Design review of a minibinder against ribosomal protein uS15

The binder covers a mostly helical face of small ribosomal subunit protein uS15, where exposed hydrophobic side chains lie among arginines and lysines, and reaches onto the neighbouring loops.

Target sequence: MSITPERKQEMIKDYATKEGDTGSPEVQVAILTERITNLTEHFKIHKKDNHSRRGLLMMVSQRRRLLDYLKGKNVKRYEDLIGRLGIRK

Starting binder, 91 residues: ENLEKAEAIVREVAREEGISDALAEQFILIVKLFMGSRDGEVSEDDIETIAAIYKDDPDAKRLARKLAEKFEENGHKRAAREMRRLLKALQ

Here is the predicted structure of the unmutated complex.
């Protein structure tokens, strides 16, 4: 499920690793986490939406790939990010 | 371990069980996630998120059960292990 442009800008600001950062693993994972949460709530109501099911599964996969990339690159950044987002390892 | 063989297993089991192509395709995405987690297990949060999609779907429960069995029989041990975790969360 999508997020508002205002919420997206808020998350970019909060998770940017440096000024102007709109695409780091931290920003991307934060945005994906919000979208996953919103879409999971959607499914409690709209259980038969196959297109949204695919979208959710693709976002979960993408988030895991980014997290695995970050963990391999910098374990401390990975640990800090999952702690901020409440994601179990 | 061969993703193409694992995908074929999902399609075959779904066909045998009378399960829709849409659900079969969704489970192929799940198997890709399970087999791509090279450095560790799929996280419990991801298992729970996926389980929430299918909690009240008896076709998904049946497919997960049959796939866990079939992946074990065909030597796809990681896929079988993770599918059993999903099945447990669906119970």
């Amino acid at each position: 499920m999508s997020i508002t442009p205002e919420r997206k800008q808020e998350m970019i600001k909060d998770y940017a690793t440096k000024e102007g950062d709109t695409g780091s693993p931290e920003v991307q994972v934060a945005i994906l986490t919000e979208r996953i949460t919103n879409l999971t709530e959607h499914f409690k109501i709209h259980k038969k939406d196959n297109h949204s099911r695919r979208g959710l599964l693709m976002m979960v996969s993408q988030r895991r790939r980014l997290l695995d990339y970050l963990k391999g690159k910098n374990v401390k950044r990975y640990e800090d990010l999952i702690g901020r987002l409440g994601i179990r390892k | 371990e061969n993703l193409e063989k694992a995908e074929a297993i999902v399609r075959e089991v779904a066909r045998e069980e009378g399960i829709s192509d849409a659900l079969a395709e969704q489970f192929i995405l799940i198997v890709k996630l399970f087999m791509g987690s090279r450095d560790g297990e799929v996280s419990e949060d991801d298992i729970e998120t996926i389980a929430a999609i299918y909690k009240d779907d008896p076709d998904a429960k049946r497919l997960a059960r049959k796939l866990a069995e079939k992946f074990e029989e065909n030597g796809h041990k990681r896929a079988a292990r993770e599918m059993r975790r999903l099945l447990k969360a669906l119970q």

All structures and changes in binding described here are computed, and none is measured.

At the start, the binder's helix 2 lays Q26, L29 and I30 against target L57, and L33 against target S61 and R64. Helix 3 covers target L56 and L57 with T49, I50 and I53, while acidic residues on that helix and the following loop pair with the target's positive charges. Each step makes one or more swaps in the baseline, the best binder so far.

E48D, on helix 3, ranks about the same as the starting design. The glutamate forms a salt bridge with target R88, whereas the shorter aspartate makes no lasting contact. That bridge therefore seems dispensable, and the baseline stays.

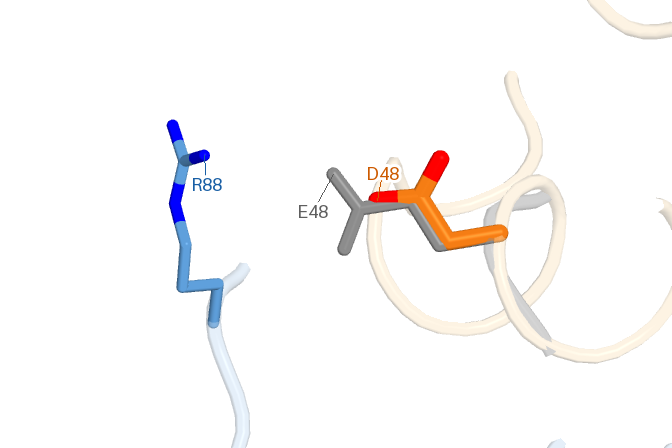
E48D beside target R88, with the old side chain in gray, the new one in orange and the target in blue. Throughout, dashed lines are the polar contacts of just the one model drawn; the text goes by what most predictions agree on, which may be fewer bonds.

With D45W, computed binding hardly moves, and the swap is not kept. On helix 3, D45 holds target R88 through a salt bridge and a hydrogen bond to its backbone. Tryptophan instead lies against target T33 and R63, and binder S43 gains a hydrogen bond to target R64. The gains may offset the losses.

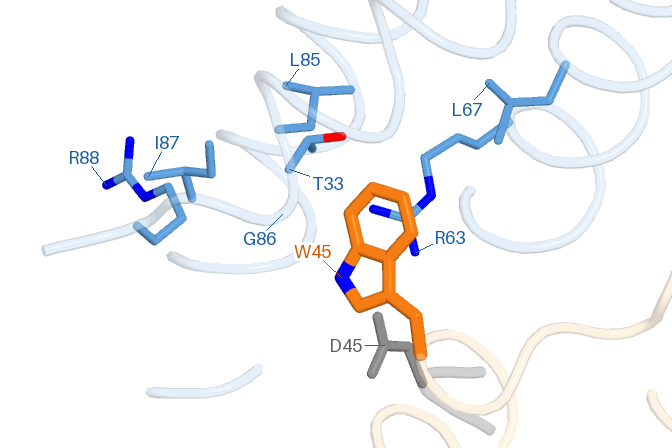
D45W among target T33, R63, L67 and L85 through R88.

Q26I+L33V+D46S+E48M ranks far worse and is dropped. The swaps remove the amide that bonds to target N50, shorten the side chain over target S61, and take away acids paired with target R63, R64 and R88. Lost polar pairing is a plausible cause, but the variant has no reliable placement on the target, and no single swap can be blamed.

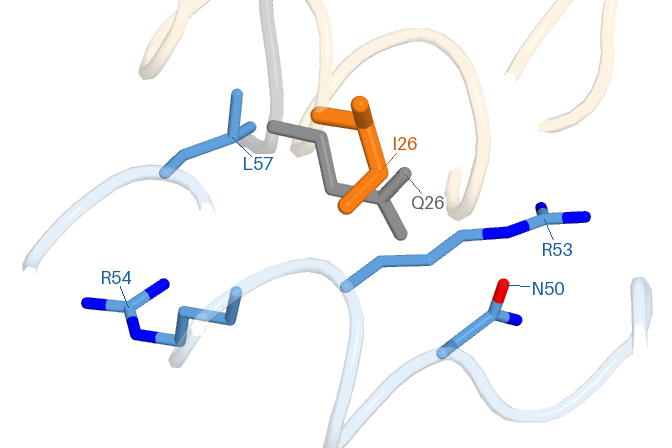
Q26I with target N50, R53, R54 and L57.

I53A is predicted to strengthen binding and becomes the baseline. The helix 3 isoleucine touches target R53, L56 and L57, while alanine meets target F43 and makes a backbone hydrogen bond to target R53. Binder D57 also gains contact with target K48, although binder E48 loses its bridge to target R88. A smaller side chain probably lets this end of the helix settle closer.

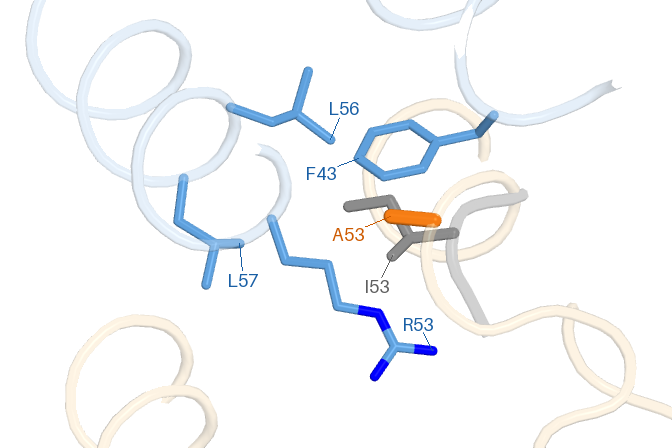
I53A with target F43, R53, L56 and L57.

Computed binding goes down sharply with A22M+Q26K+L29K+L33R, so the baseline holds. These helix 2 positions originally face target N50, R53, L57 and S61, and their new contacts are uncertain. Three added positive charges are likely to be repelled by such a basic surface, and two of them replace leucines that rest on it.

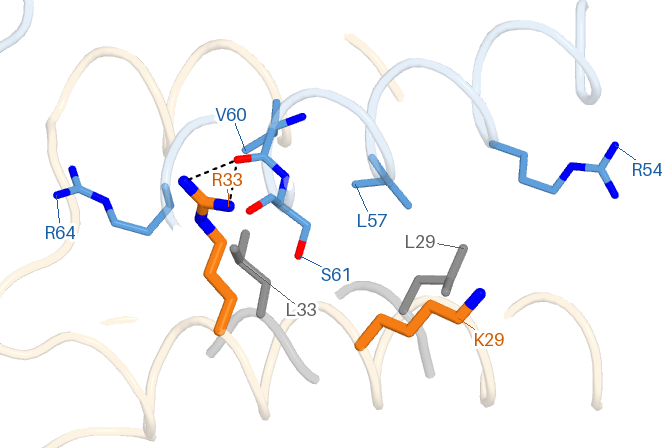
L33R and L29K near target R54, L57, V60, S61 and R64.

Q26K alone ranks far worse and is set aside. Glutamine hydrogen-bonds to target N50 and leans on target R53, but lysine only contacts target R54. Farther off, binder D57 loses both its salt bridge to target R53 and its contact with target K48. A positive charge between two arginines appears to disturb this whole end of the interface, and may explain much of the previous step.

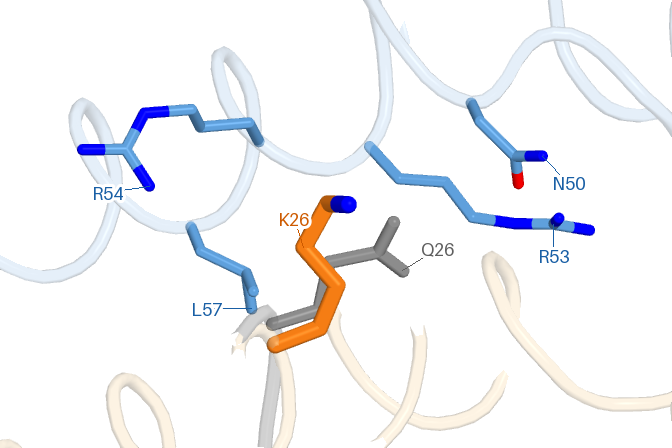
Q26K beside target N50, R53, R54 and L57.

L33I+D45P+I50E+D57R is expected to hurt badly and is not carried forward. No dependable bound structure emerges, so only the old contacts offer clues. I50E puts a charge where the binder covers hydrophobic target L57, D57R turns the partner of target R53 into a like charge, and D45P removes an acid that holds target R88. Any of these could contribute.

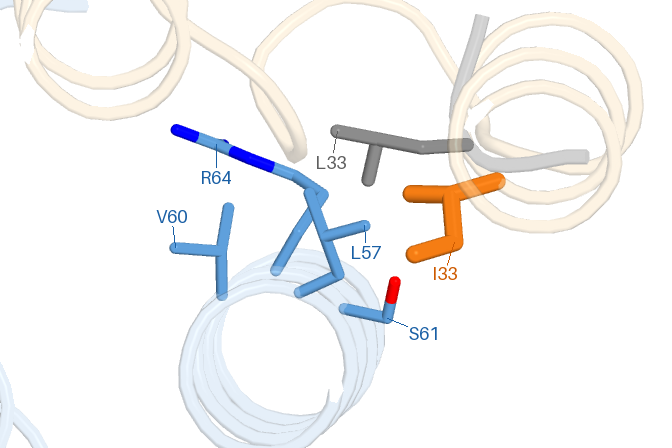
L33I, overlaid on the earlier design's pose, with target L57, V60, S61 and R64.

Computed binding goes up with L29M+L33F+G36A+R38K, and all four swaps join I53A in the baseline. M29 keeps the leucine's contact with target L57 and adds target R54. F33 spreads over target V60, S61 and R64, where leucine reaches only S61, and binder S43 gains a hydrogen bond to target R64. Position 36 has no stable contact before or after, while K38 gives up the arginine's hydrogen bond to the backbone of target D68. Broader packing along helix 2 is the likeliest benefit, though no swap is tested alone.

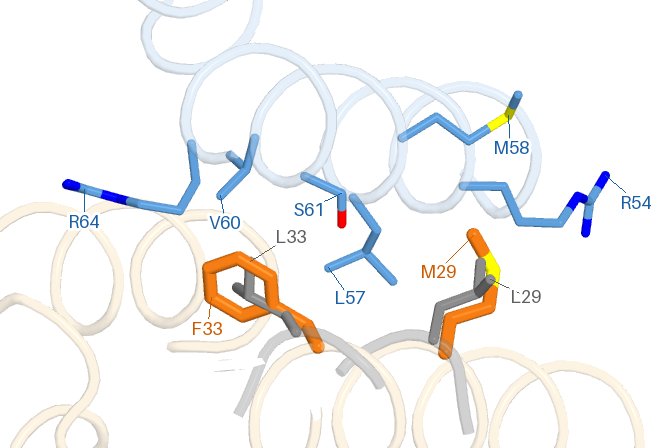
L33F and L29M against target R54, L57, M58, V60, S61 and R64.

Q26I+D45E+D46A+D57L is predicted to weaken binding greatly against this new baseline and is discarded. Where the variant would sit is unclear. Alanine cannot replace the salt bridges from D46 to target R63 and R64, nor leucine the one from D57 to target R53, and I26 lacks an amide for target N50. D45E keeps its charge, but the set probably strips away too many polar partners.

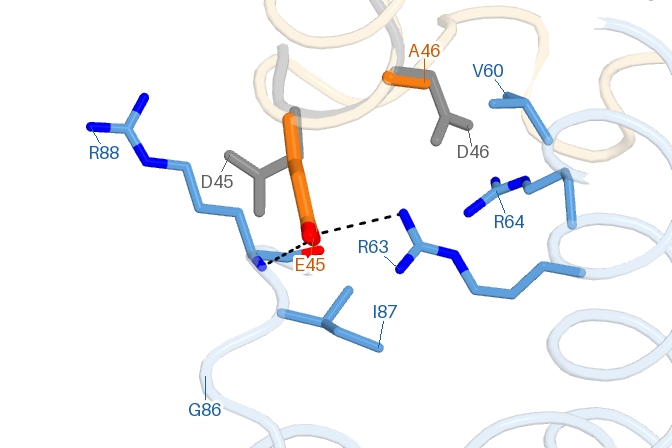
D45E and D46A with target V60, R63, R64 and G86 through R88.

E44G leaves the ranking essentially unchanged, and the baseline with it. The glutamate at the start of helix 3 rests against target R88, and glycine gives up that contact, which suggests it contributes little.

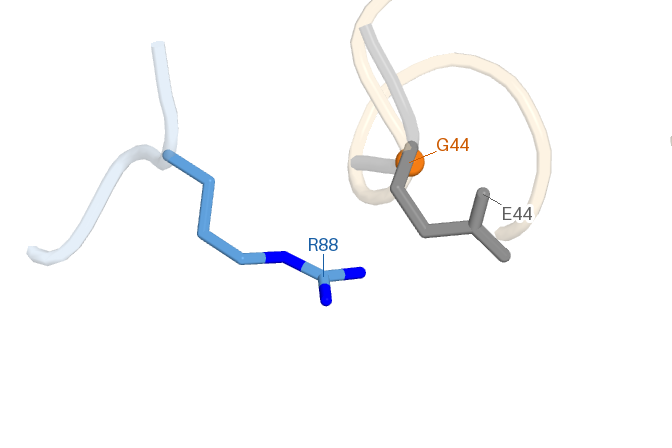
E44G next to target R88.

The step L23A+M29E+A53I+D57N ranks far worse and is rejected. E29 only grazes target R54 and L57, which methionine covers, and N57 loses the aspartate's hold on target K48 and R53. I53 regains its original contacts at the expense of target F43 and the backbone hydrogen bond, and binder T49 comes off target L56. Position 23 has little contact to lose, so the other three swaps are the likelier causes.

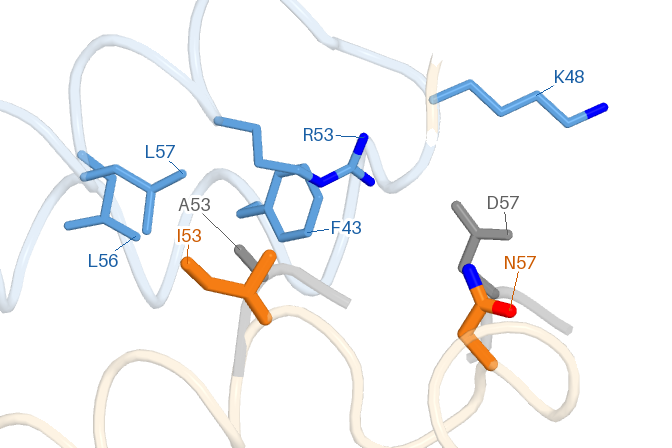
A53I and D57N with target F43, K48, R53, L56 and L57.

N2P+F33Y+M35L+T49I is expected neither to help nor to hurt, and is not adopted. Tyrosine covers target V60, S61 and R64 just as phenylalanine does, suggesting that either ring fits. I49 keeps the threonine's contact with target L56 and adds target I36, with no net benefit evident. Binder positions 2 and 35 stay out of contact.

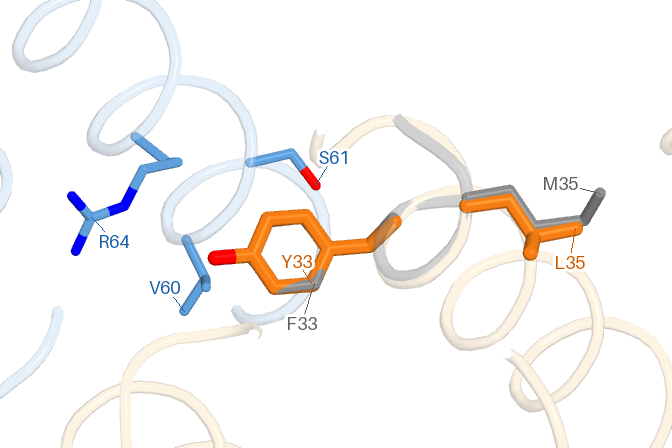
F33Y and M35L, shown with target V60, S61 and R64.

For M29Q+E44P+D46N+Y54L, computed binding goes down steeply, and the baseline stands. N46 still touches target V60, but trades salt bridges with target R63 and R64 for a hydrogen bond to R63. Binder S43 also lets go of target R64, and Q29 merely brushes target L57. Since P44 and L54 keep their respective contacts with target R88 and R53, the lost charge at 46 and thinner packing at 29 are the leading suspects.

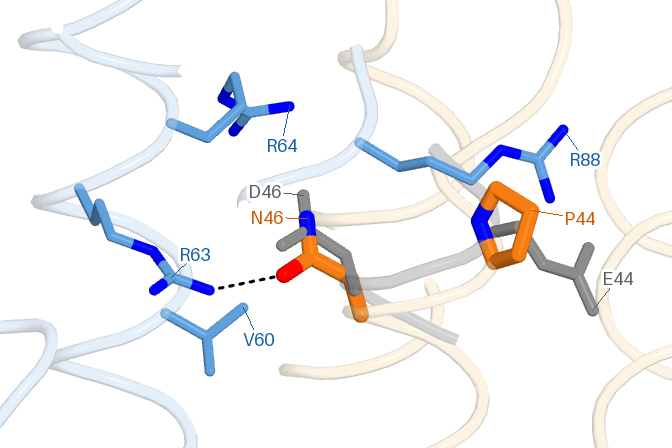
D46N and E44P near target V60, R63, R64 and R88.

L23I ranks level with the baseline and is not retained. Either side chain only skims target R53 from helix 2. Elsewhere, binder T49 gains contact with target V60, and binder D39 loses both a salt bridge to target K71 and an unfavorable approach to target D68, changes that may cancel.

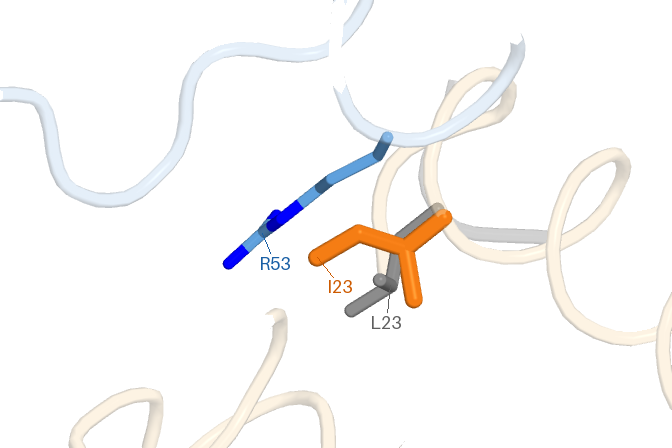
L23I beside target R53.

Predicted binding holds steady with E25N+S43I+K55E+K70R, leaving the baseline in place. In the binder's loops, I43 exchanges the serine's hydrogen bond to target R64 for packing against target R64 and K89, and E55 adds a salt bridge to target K47. Binder positions 25 and 70 do not engage the target. An exposed ion pair at the rim may be worth little because water competes for both charges.

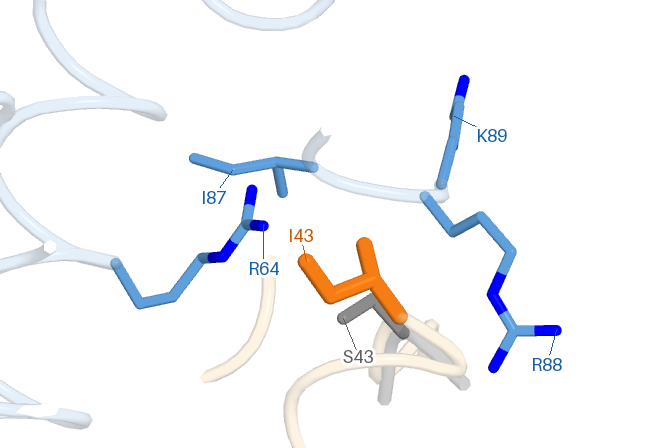
S43I with target R64, I87, R88 and K89.

K5A+A22E+E72A+H76M makes no clear difference to the ranking and is left out. Only position 22, on helix 2, reaches the target. Alanine scarcely meets target N50, while glutamate lies against it and bridges to target R54. The new charge suits the surface, and the contacts do not explain why it brings no gain.

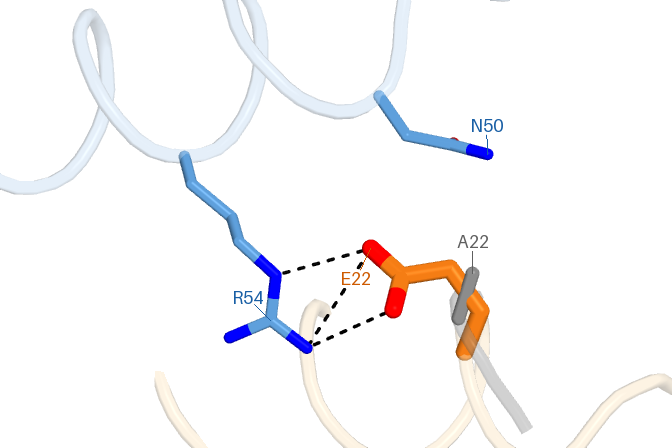
A22E with target N50 and R54.

L23Q+D45L+Y54F+D57S is expected to hurt severely and is dropped. S57 loses the aspartate's contacts with target K48 and R53, L45 moves from target R88 to I87, and binder S43 loses its hydrogen bond to target R64. F54 still rests on target R53, while Q23 gives up a marginal contact there. Because D45W is tolerated in the starting design, the loss of D57 is the more likely cause, though it is not isolated.

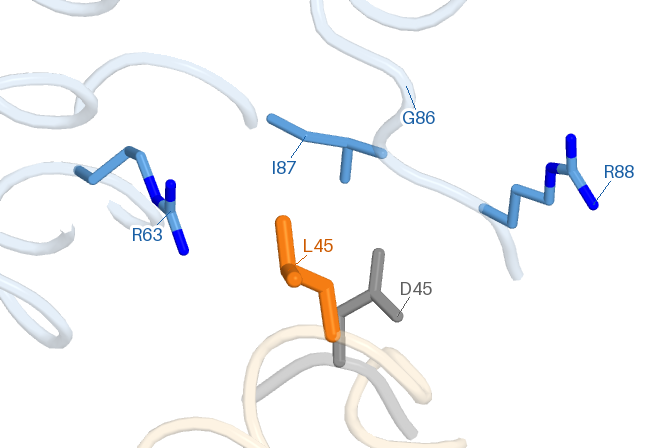
D45L near target R63, G86, I87 and R88.

The best design overall carries L29M+L33F+G36A+R38K+I53A. It ranks far better than the start, and its interface is predicted with confidence.

Final binder: ENLEKAEAIVREVAREEGISDALAEQFIMIVKFFMASKDGEVSEDDIETIAAAYKDDPDAKRLARKLAEKFEENGHKRAAREMRRLLKALQ

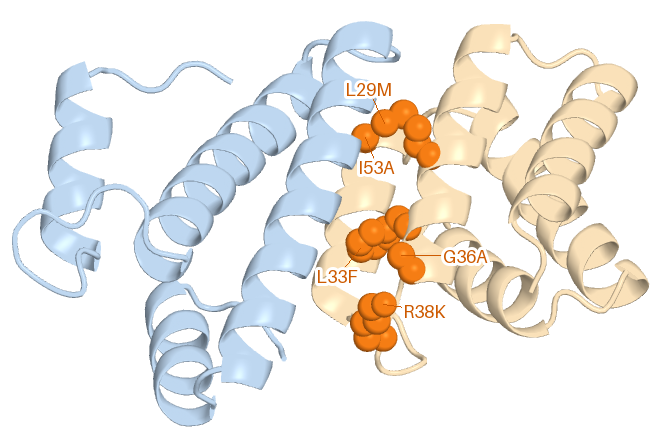
The final complex, with the target in pale blue, the binder in pale orange and side chains that differ from the start as orange spheres.

The predictions favor a binder that covers target L56, L57 and V60 with nonpolar side chains and meets the surrounding arginines with acids. In the centre, that means M29, I30 and I50 around target L57, and an aromatic ring at position 33 across target V60, S61 and R64. Position 53 does better as a small alanine than as isoleucine. At position 26, a neutral glutamine that bonds to target N50 is strongly preferred to lysine.

The acids that appear to matter most are binder D46, paired with target R63 and R64, and binder D57, paired with target R53. Every variant that replaces either ranks far worse, although always alongside other swaps. Binder positions 44, 45 and 48, near target R88, each tolerate a single swap, and extra salt bridges at the rim bring no evident gain. The predictions argue against adding positive charge to the contact face of helix 2, putting polar or charged side chains at positions 29 and 50 over target L57, and neutralizing either of the two key aspartates.